Scientist: The target is a HepT-like domain-containing protein from Acidithiobacillus: MISRHPLFILLDKELNDIVRESNYLLSAQDALHKDLPAVHPQLDQIVYIAMASTIEKLYGGMEKCLQRIAANVDEFSPKGDSWHKDLIDQMEIATEDRPAVLSHDTANALHIFRAFRHRERNIYGSVLDRQRILALTEDALALLKAFRDDISKFERAMGEE

The starting design is a 92-residue minibinder: SKEKLERIKAELDQLVEILEFIRSIYAAGPPENNGIVAILDFMIKKVKEGRYEFLVEELKKVPVENPEHKYIVNLVIEFVEEIIKELEELAQ

Co-folded model of the target and the binder:
């Protein structure tokens, strides 16, 4: 089955990059908690922009990990206008050659963040998006933990062959 | 007052921290972000130098086509303008 040491090296590197990006998200939350006496709402808005940008990068990093698996294990990468969605769906399904990469819950959470990524205009100029960004921030950290656990389980299952 | 001046300095330090954070995100992105990275570097430098009025004047002149980048530039202009106003009040 897959015994591709280079694939797991790449996945580990990209997971480390994702963890680094998540630290930026924690830094943004910390900046909101350190709000100096209520002086300038512009600082808050800048932090929300940074949070939205980081959330998009976290999703992109997890998607790249899945693209690596699709290309190197399945030897099939989805194409066309819906390929982002099709990739997540492909990774949730076990094949003859591999177990499911993603749990159902992780796949569902990834679809929510995929939809957020396609709403780029919602993150600039809109104060109304703050509540969604706050909710997605907590969900993104939980998703990252679940994603790492799923990938670790997948890597272990593949190495046991 | 000295207390208000110390608070303004803390707010400017926080702004620099946020700008450096955003700069790192954009710098990791595609080449289309090179313009905003350069603008963020300029902002960070001028804030650290205390050149607040010059910074606002130059930011108002910079053509920024990307709406997200333009919004960030405008937020920084607004924040620094409030700082200038607070500093002018302290000088009176």
């Amino acid at each position: 089955m897959i015994s591709r040491h280079p694939l797991f090296i790449l996945l580990d590197k990209e997971l480390n990059d994702i963890v680094r990006e998540s630290n930026y998200l924690l830094s943004a939350q910390d900046a909101l908690h350190k709000d100096l006496p209520a002086v300038h709402p512009q600082l808050d808005q800048i932090v929300y922009i940074a949070m939205a940008s980081t959330i998009e990068k976290l999703y992109g990093g997890m998607e790249k990990c899945l693209q690596r698996i699709a290309a190197n294990v399945d030897e099939f990468s989805p194409k066309g206008d819906s390929w982002h969605k099709d990739l997540i769906d492909q990774m949730e399904i076990a094949t003859e050659d591999r177990p499911a990469v993603l749990s159902h819950d992780t796949a569902n959470a990834l679809h929510i963040f995929r939809a957020f990524r396609h709403r780029e205009r919602n993150i600039y100029g809109s104060v109304l998006d703050r509540q969604r960004i706050l909710a997605l921030t907590e969900d993104a950290l939980a998703l990252l933990k679940a994603f790492r656990d799923d990938i670790s389980k997948f890597e272990r299952a593949m190495g046991e062959e | 007052s000295k207390e208000k001046l110390e608070r303004i300095k803390a707010e400017l330090d926080q702004l620099v921290e946020i700008l450096e954070f955003i700069r790192s995100i954009y710098a990791a992105g595609p080449p289309e972000n090179n313009g905003i990275v350069a603008i963020l570097d300029f902002m960070i430098k001028k804030v650290k130098e205390g050149r607040y009025e010059f910074l606002v004047e130059e930011l108002k002149k910079v053509p920024v086509e990307n709406p997200e980048h333009k919004y960030i530039v405008n937020l920084v202009i607004e924040f620094v303008e409030e700082i200038i106003k607070e500093l002018e009040e302290l000088a009176q």

Where do they meet?

Colleague: The binder's first and fourth helices lie against a mostly helical site. Target residues Leu43, Ile46, Val47, Ile49 and Ala50 form a hydrophobic patch, bordered by polar His40, Gln42, Gln45 and Lys57. Every structure and outcome here is computed, with no experiment behind it.

Scientist: Each trial changes the best design so far, initially the starting one. Describe what E82F does to predicted affinity.

Colleague: It falls. Glu82, in the binder's fourth helix, rests against the target's His40, and with phenylalanine there is no reliable pose. An aromatic ring may suit this polar edge less well.

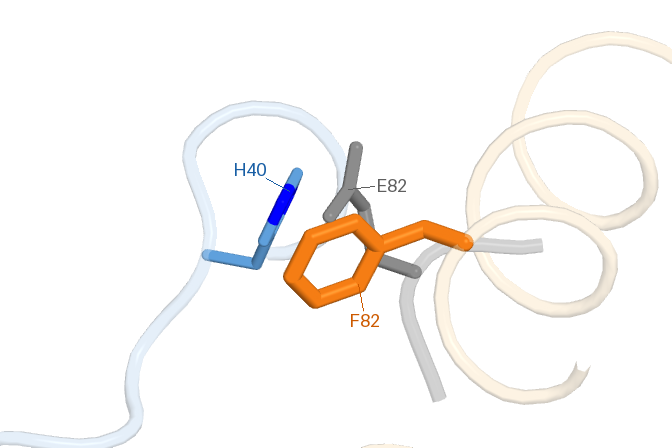
E82F beside target His40, with the old side chain gray, the new one orange and target residues blue. The close-ups each come from a single predicted structure, whose polar contacts are dashed; some don't hold up in repeat predictions, and the text doesn't count them.

Scientist: What's I18W likely to do to binding?

Colleague: Likely diminish it. Ile18, in the binder's first helix, touches target Leu43, Ile46 and Val47. Tryptophan leaves the placement uncertain, probably because it is too bulky to fit between the helices.

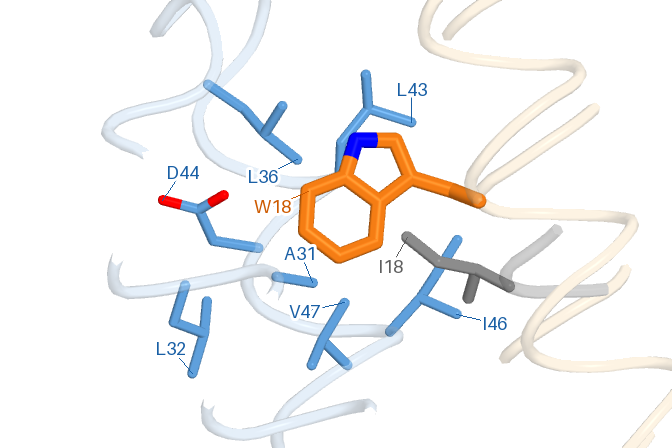
I18W among target residues including Leu43, Ile46 and Val47.

Scientist: I'm worried E11Q might wreck binding. Should I be?

Colleague: Binding is predicted to worsen. The binder's first-helix Glu11 only grazes target Leu36, Pro37, His40 and Leu43, yet glutamine yields no dependable complex. The charge may matter, but such faint contacts don't explain the result.

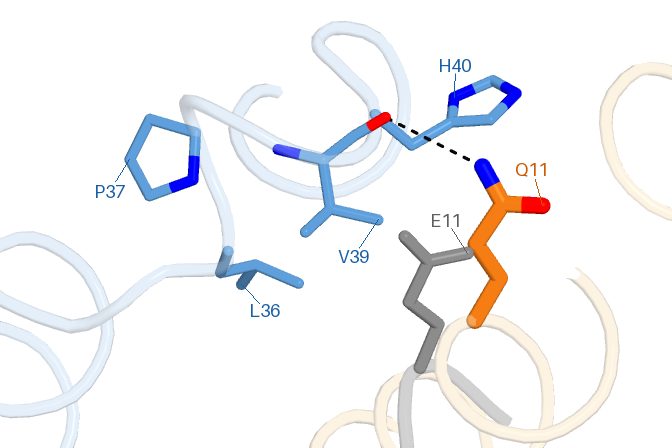
E11Q near target Leu36, Pro37, Val39 and His40.

Scientist: How does predicted affinity respond to Y71P?

Colleague: It drops. In the binder's fourth helix, Tyr71 hydrogen-bonds to target Gln45 and lies against Ile49, Tyr124 and Gly125. The proline variant cannot be placed with confidence. Proline removes both ring and hydroxyl, and may distort the helix.

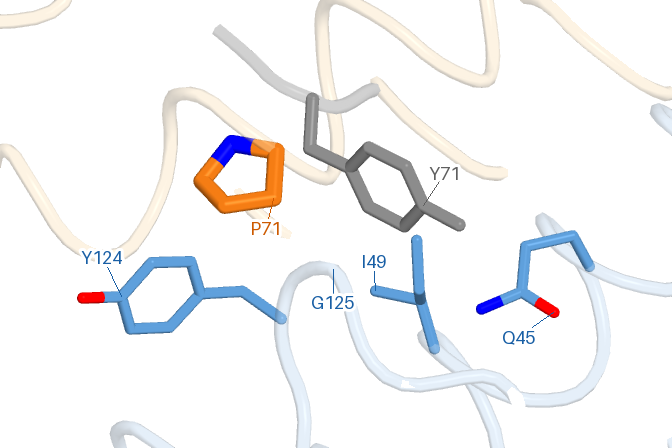
Y71P laid onto the earlier design's pose, with target Gln45, Ile49, Tyr124 and Gly125.

Scientist: What is L75P likely to do?

Colleague: Likely weaken binding. The binder's Leu75, one turn further along, nestles against target Gln42, Gln45 and Ile46. No convincing pose emerges with proline, which presumably loses that fit and also lacks the backbone NH a helix uses for hydrogen bonding.

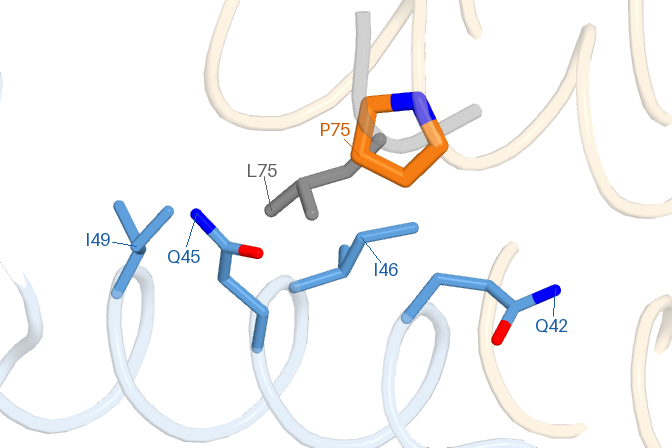
L75P facing target Gln42, Gln45, Ile46 and Ile49.

Scientist: Should I worry about E78H?

Colleague: Yes, predicted binding gets worse. The binder's fourth-helix Glu78 touches and hydrogen-bonds to target Gln42. With histidine, the docking is uncertain. The ring may be awkward here, though the contacts don't settle the cause.

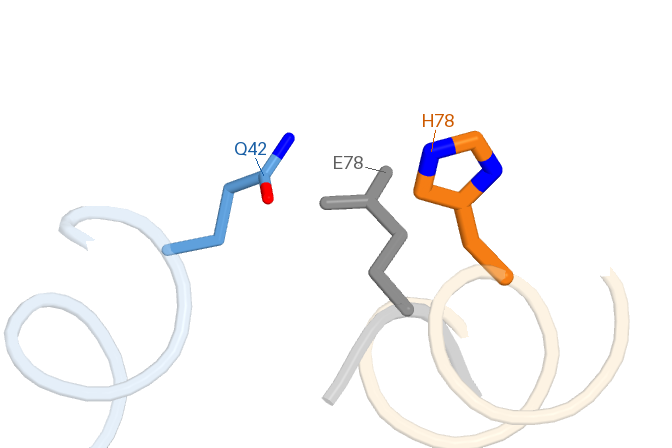
E78H beside target Gln42.

Scientist: Describe the change in predicted affinity from Q14L.

Colleague: It rises. Gln14, in the binder's first helix, merely brushes target Ala31, whereas leucine sits against Ala31, Leu36 and Leu43. A nonpolar side chain plausibly suits these nonpolar neighbours better. Elsewhere, binder Ile25 picks up target Ser53, while binder Arg7, Phe21 and Glu82 lose touch with target Pro37, Ala28 and His40, respectively. Q14L carries forward.

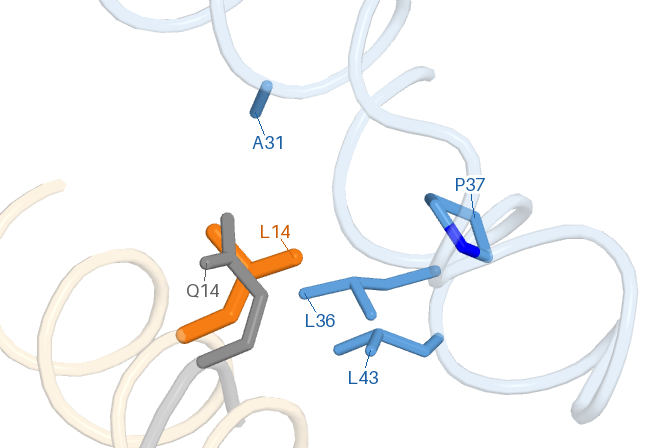
Q14L among target Ala31, Leu36, Pro37 and Leu43.

Scientist: What's the likely effect of L15R?

Colleague: Likely a large loss of binding. The binder's neighbouring Leu15 leans on target Leu43, and arginine gives no trustworthy arrangement. Pushing a charge against the hydrophobic patch is probably costly.

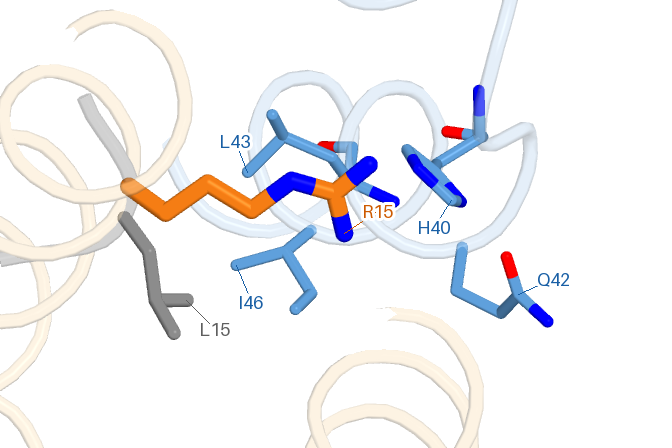
L15R laid onto the earlier design's pose, with target His40, Gln42, Leu43 and Ile46.

Scientist: Could L75F damage binding?

Colleague: Yes, it is predicted to worsen sharply. The binder's leucine fits against target Gln42, Gln45 and Ile46, but phenylalanine leaves the pose unresolved. Both are hydrophobic, so shape seems to matter.

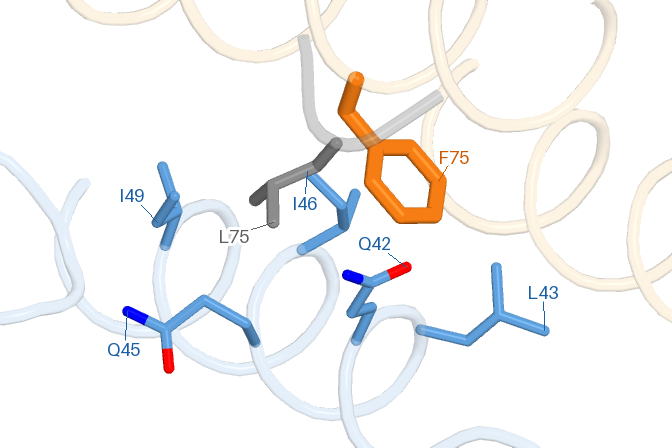
L75F with target Gln42, Leu43, Gln45, Ile46 and Ile49.

Scientist: What happens to predicted affinity with I25F?

Colleague: It goes up. Ile25, late in the binder's first helix, touches target Ser53. Phenylalanine keeps that contact and reaches Glu56, perhaps because its ring covers more surface. Binder Arg7 also gains a hydrogen bond to the backbone of target Asp35, and binder Ser24 gains one to target Lys57. Binder Leu14 now meets target Pro37, although binder Glu11 loses its packing with target His40. The best design so far becomes Q14L/I25F.

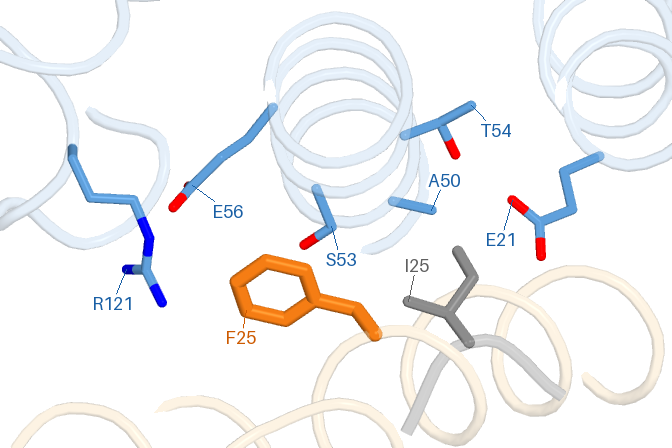
I25F near target residues including Ser53, Thr54 and Glu56.

Scientist: What's L14F likely to do to binding?

Colleague: Likely reduce it. The binder's Leu14 touches target Ala31, Leu36, Pro37 and Leu43. Phenylalanine keeps Ala31 and Leu43 and adds Val47, but gives up Leu36 and Pro37. Binder Arg7, Ala10 and Ile22 also lose target Val39, Leu36 and Ala50, respectively, suggesting that the larger ring shifts the helix.

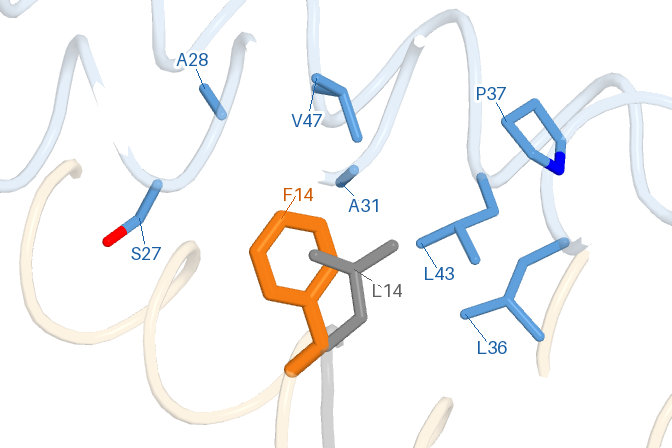
L14F among target residues including Ala31, Leu36, Pro37, Leu43 and Val47.

Scientist: I'm uneasy about L75S. Should I be?

Colleague: Yes, predicted binding is far worse, with no credible pose. Serine is small and polar, so it probably cannot fill the space the binder's leucine occupies beside target Gln42, Gln45 and Ile46.

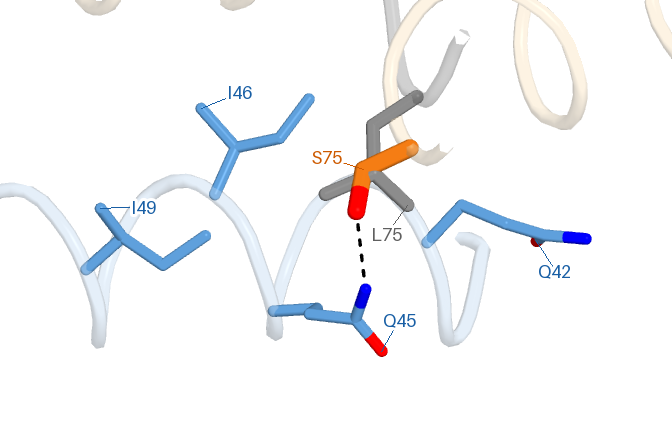
L75S facing target Gln42, Gln45, Ile46 and Ile49.

Scientist: Describe predicted affinity after R7H.

Colleague: It falls steeply. Arg7, early in the binder's first helix, hydrogen-bonds to the backbone of target Asp35 and lies along Leu36 and Val39. The histidine variant finds no settled position. Being shorter and mostly uncharged, histidine may be unable to replace those contacts.

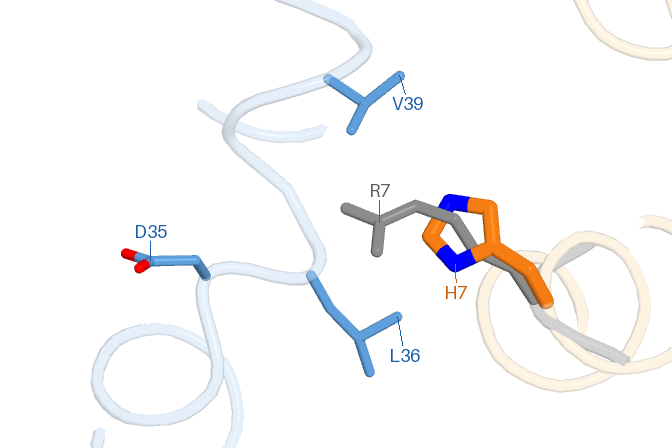
R7H laid onto the earlier design's pose, with target Asp35, Leu36 and Val39.

Scientist: What would E82Y likely do?

Colleague: Likely lessen binding. The binder's Glu82 is back against target His40 by now, and tyrosine keeps that contact. Binder Glu78 regains its hydrogen bond to target Gln42, but binder Arg7 loses target Asp35 and Val39, and binder Ala10 loses target Leu36. As with phenylalanine, a ring seems a poorer choice than glutamate.

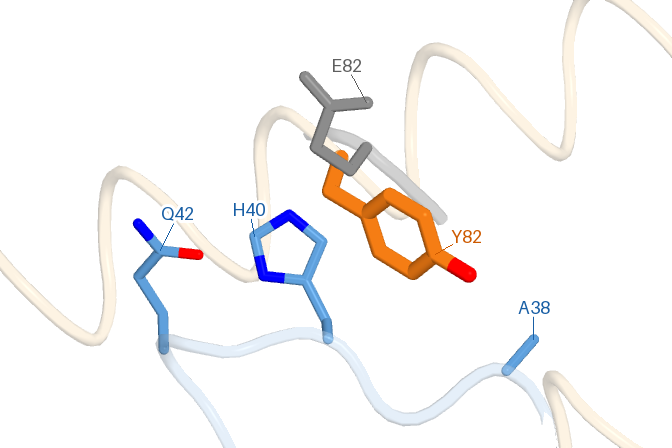
E82Y near target Ala38, His40 and Gln42.

Scientist: Is L75W a risk to binding?

Colleague: Yes, a large decline is predicted, and the binder's placement becomes unreliable. Tryptophan is probably too big for leucine's seat against target Gln42, Gln45 and Ile46.

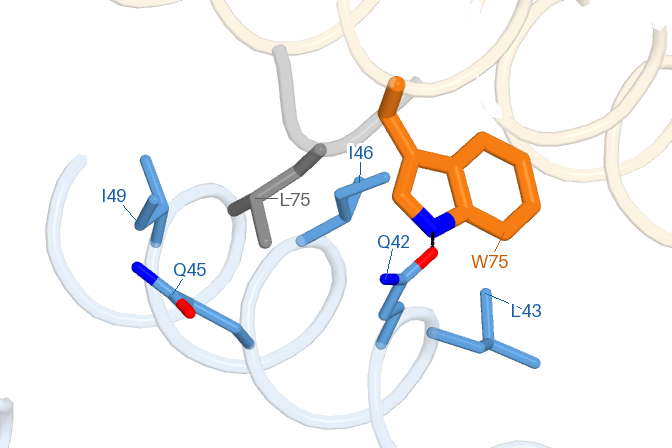
L75W with target Gln42, Leu43, Gln45, Ile46 and Ile49.

Scientist: How does E78G affect predicted affinity?

Colleague: It holds about steady. The binder's Glu78 touches target Gln42 without a hydrogen bond at this stage, and glycine hardly reaches it. That contact seems dispensable, so histidine's earlier loss may reflect what it added. Glu78 stays.

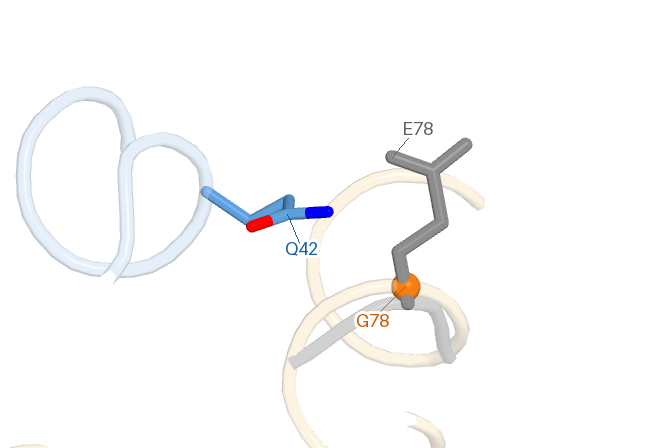
E78G beside target Gln42.

Scientist: What's L75M likely to do?

Colleague: Likely diminish binding greatly. Even methionine, hydrophobic and similar in size, gives no secure pose. Taken with the other substitutions here, this suggests that target Gln42, Gln45 and Ile46 favor leucine's particular branched shape.

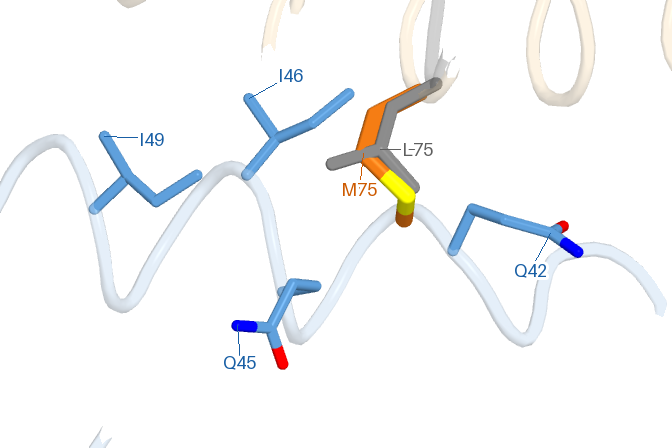
L75M facing target Gln42, Gln45, Ile46 and Ile49.

Scientist: I'm worried I18S might wreck binding. Should I be?

Colleague: No, it is predicted to enhance it greatly. The binder's Ile18 now touches target Ile46, Val47 and Ala50. Serine gives those up and instead contacts and hydrogen-bonds to target Tyr24. Meanwhile, binder Leu14 gains target Val47, and binder Leu15 gains target Ile46. A smaller residue may let the helix settle while its neighbours cover the patch, which also fits tryptophan's poor showing. The effects of size and hydrogen bond can't be separated here. I18S is kept.

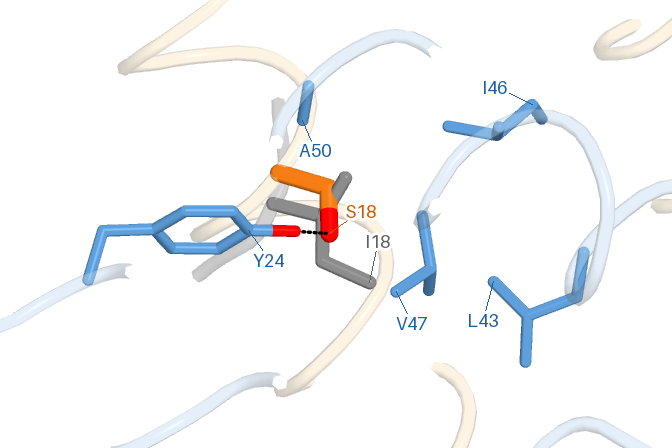
I18S among target Tyr24, Leu43, Ile46, Val47 and Ala50.

Scientist: Which design is best overall?

Colleague: Q14L/I18S/I25F, with a confidently modelled interface and far better predicted binding than the start. Its sequence is: SKEKLERIKAELDLLVESLEFIRSFYAAGPPENNGIVAILDFMIKKVKEGRYEFLVEELKKVPVENPEHKYIVNLVIEFVEEIIKELEELAQ

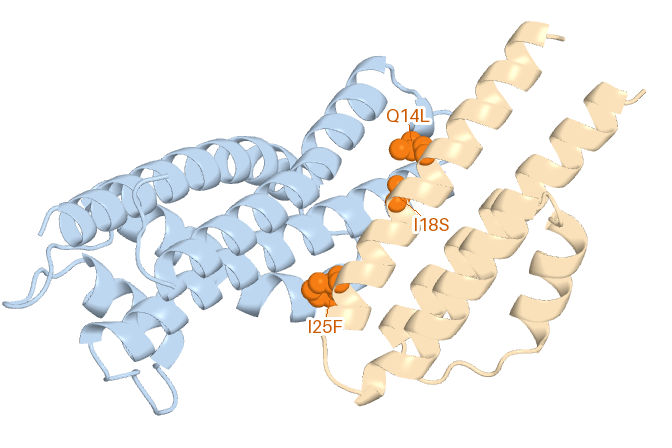
The final complex, with the target pale blue, the binder pale orange and the side chains that differ from the start as orange spheres.

Scientist: So what does this target want from a binder?

Colleague: The predictions favor leucines at binder positions 14, 15 and 75. Together they cover the target's hydrophobic surface, from Ala31, Leu36 and Pro37 to Leu43, Ile46 and Val47. At binder position 18 they favor a small hydrogen-bonding serine facing target Tyr24, and at 25 a phenylalanine reaching target Ser53 and Glu56.

Around that core, they favor keeping the binder's Tyr71 against target Gln45 and Ile49, and its Glu11 and Glu82 beside target His40. Binder Arg7 also fares better than histidine, although it is no longer among the final interface contacts. Position 78 can do without a side chain.

On the binder, the predictions argue against aromatic rings at 14, 18, 78 and 82, arginine at 15, proline in the fourth helix, and every tested replacement for Leu75.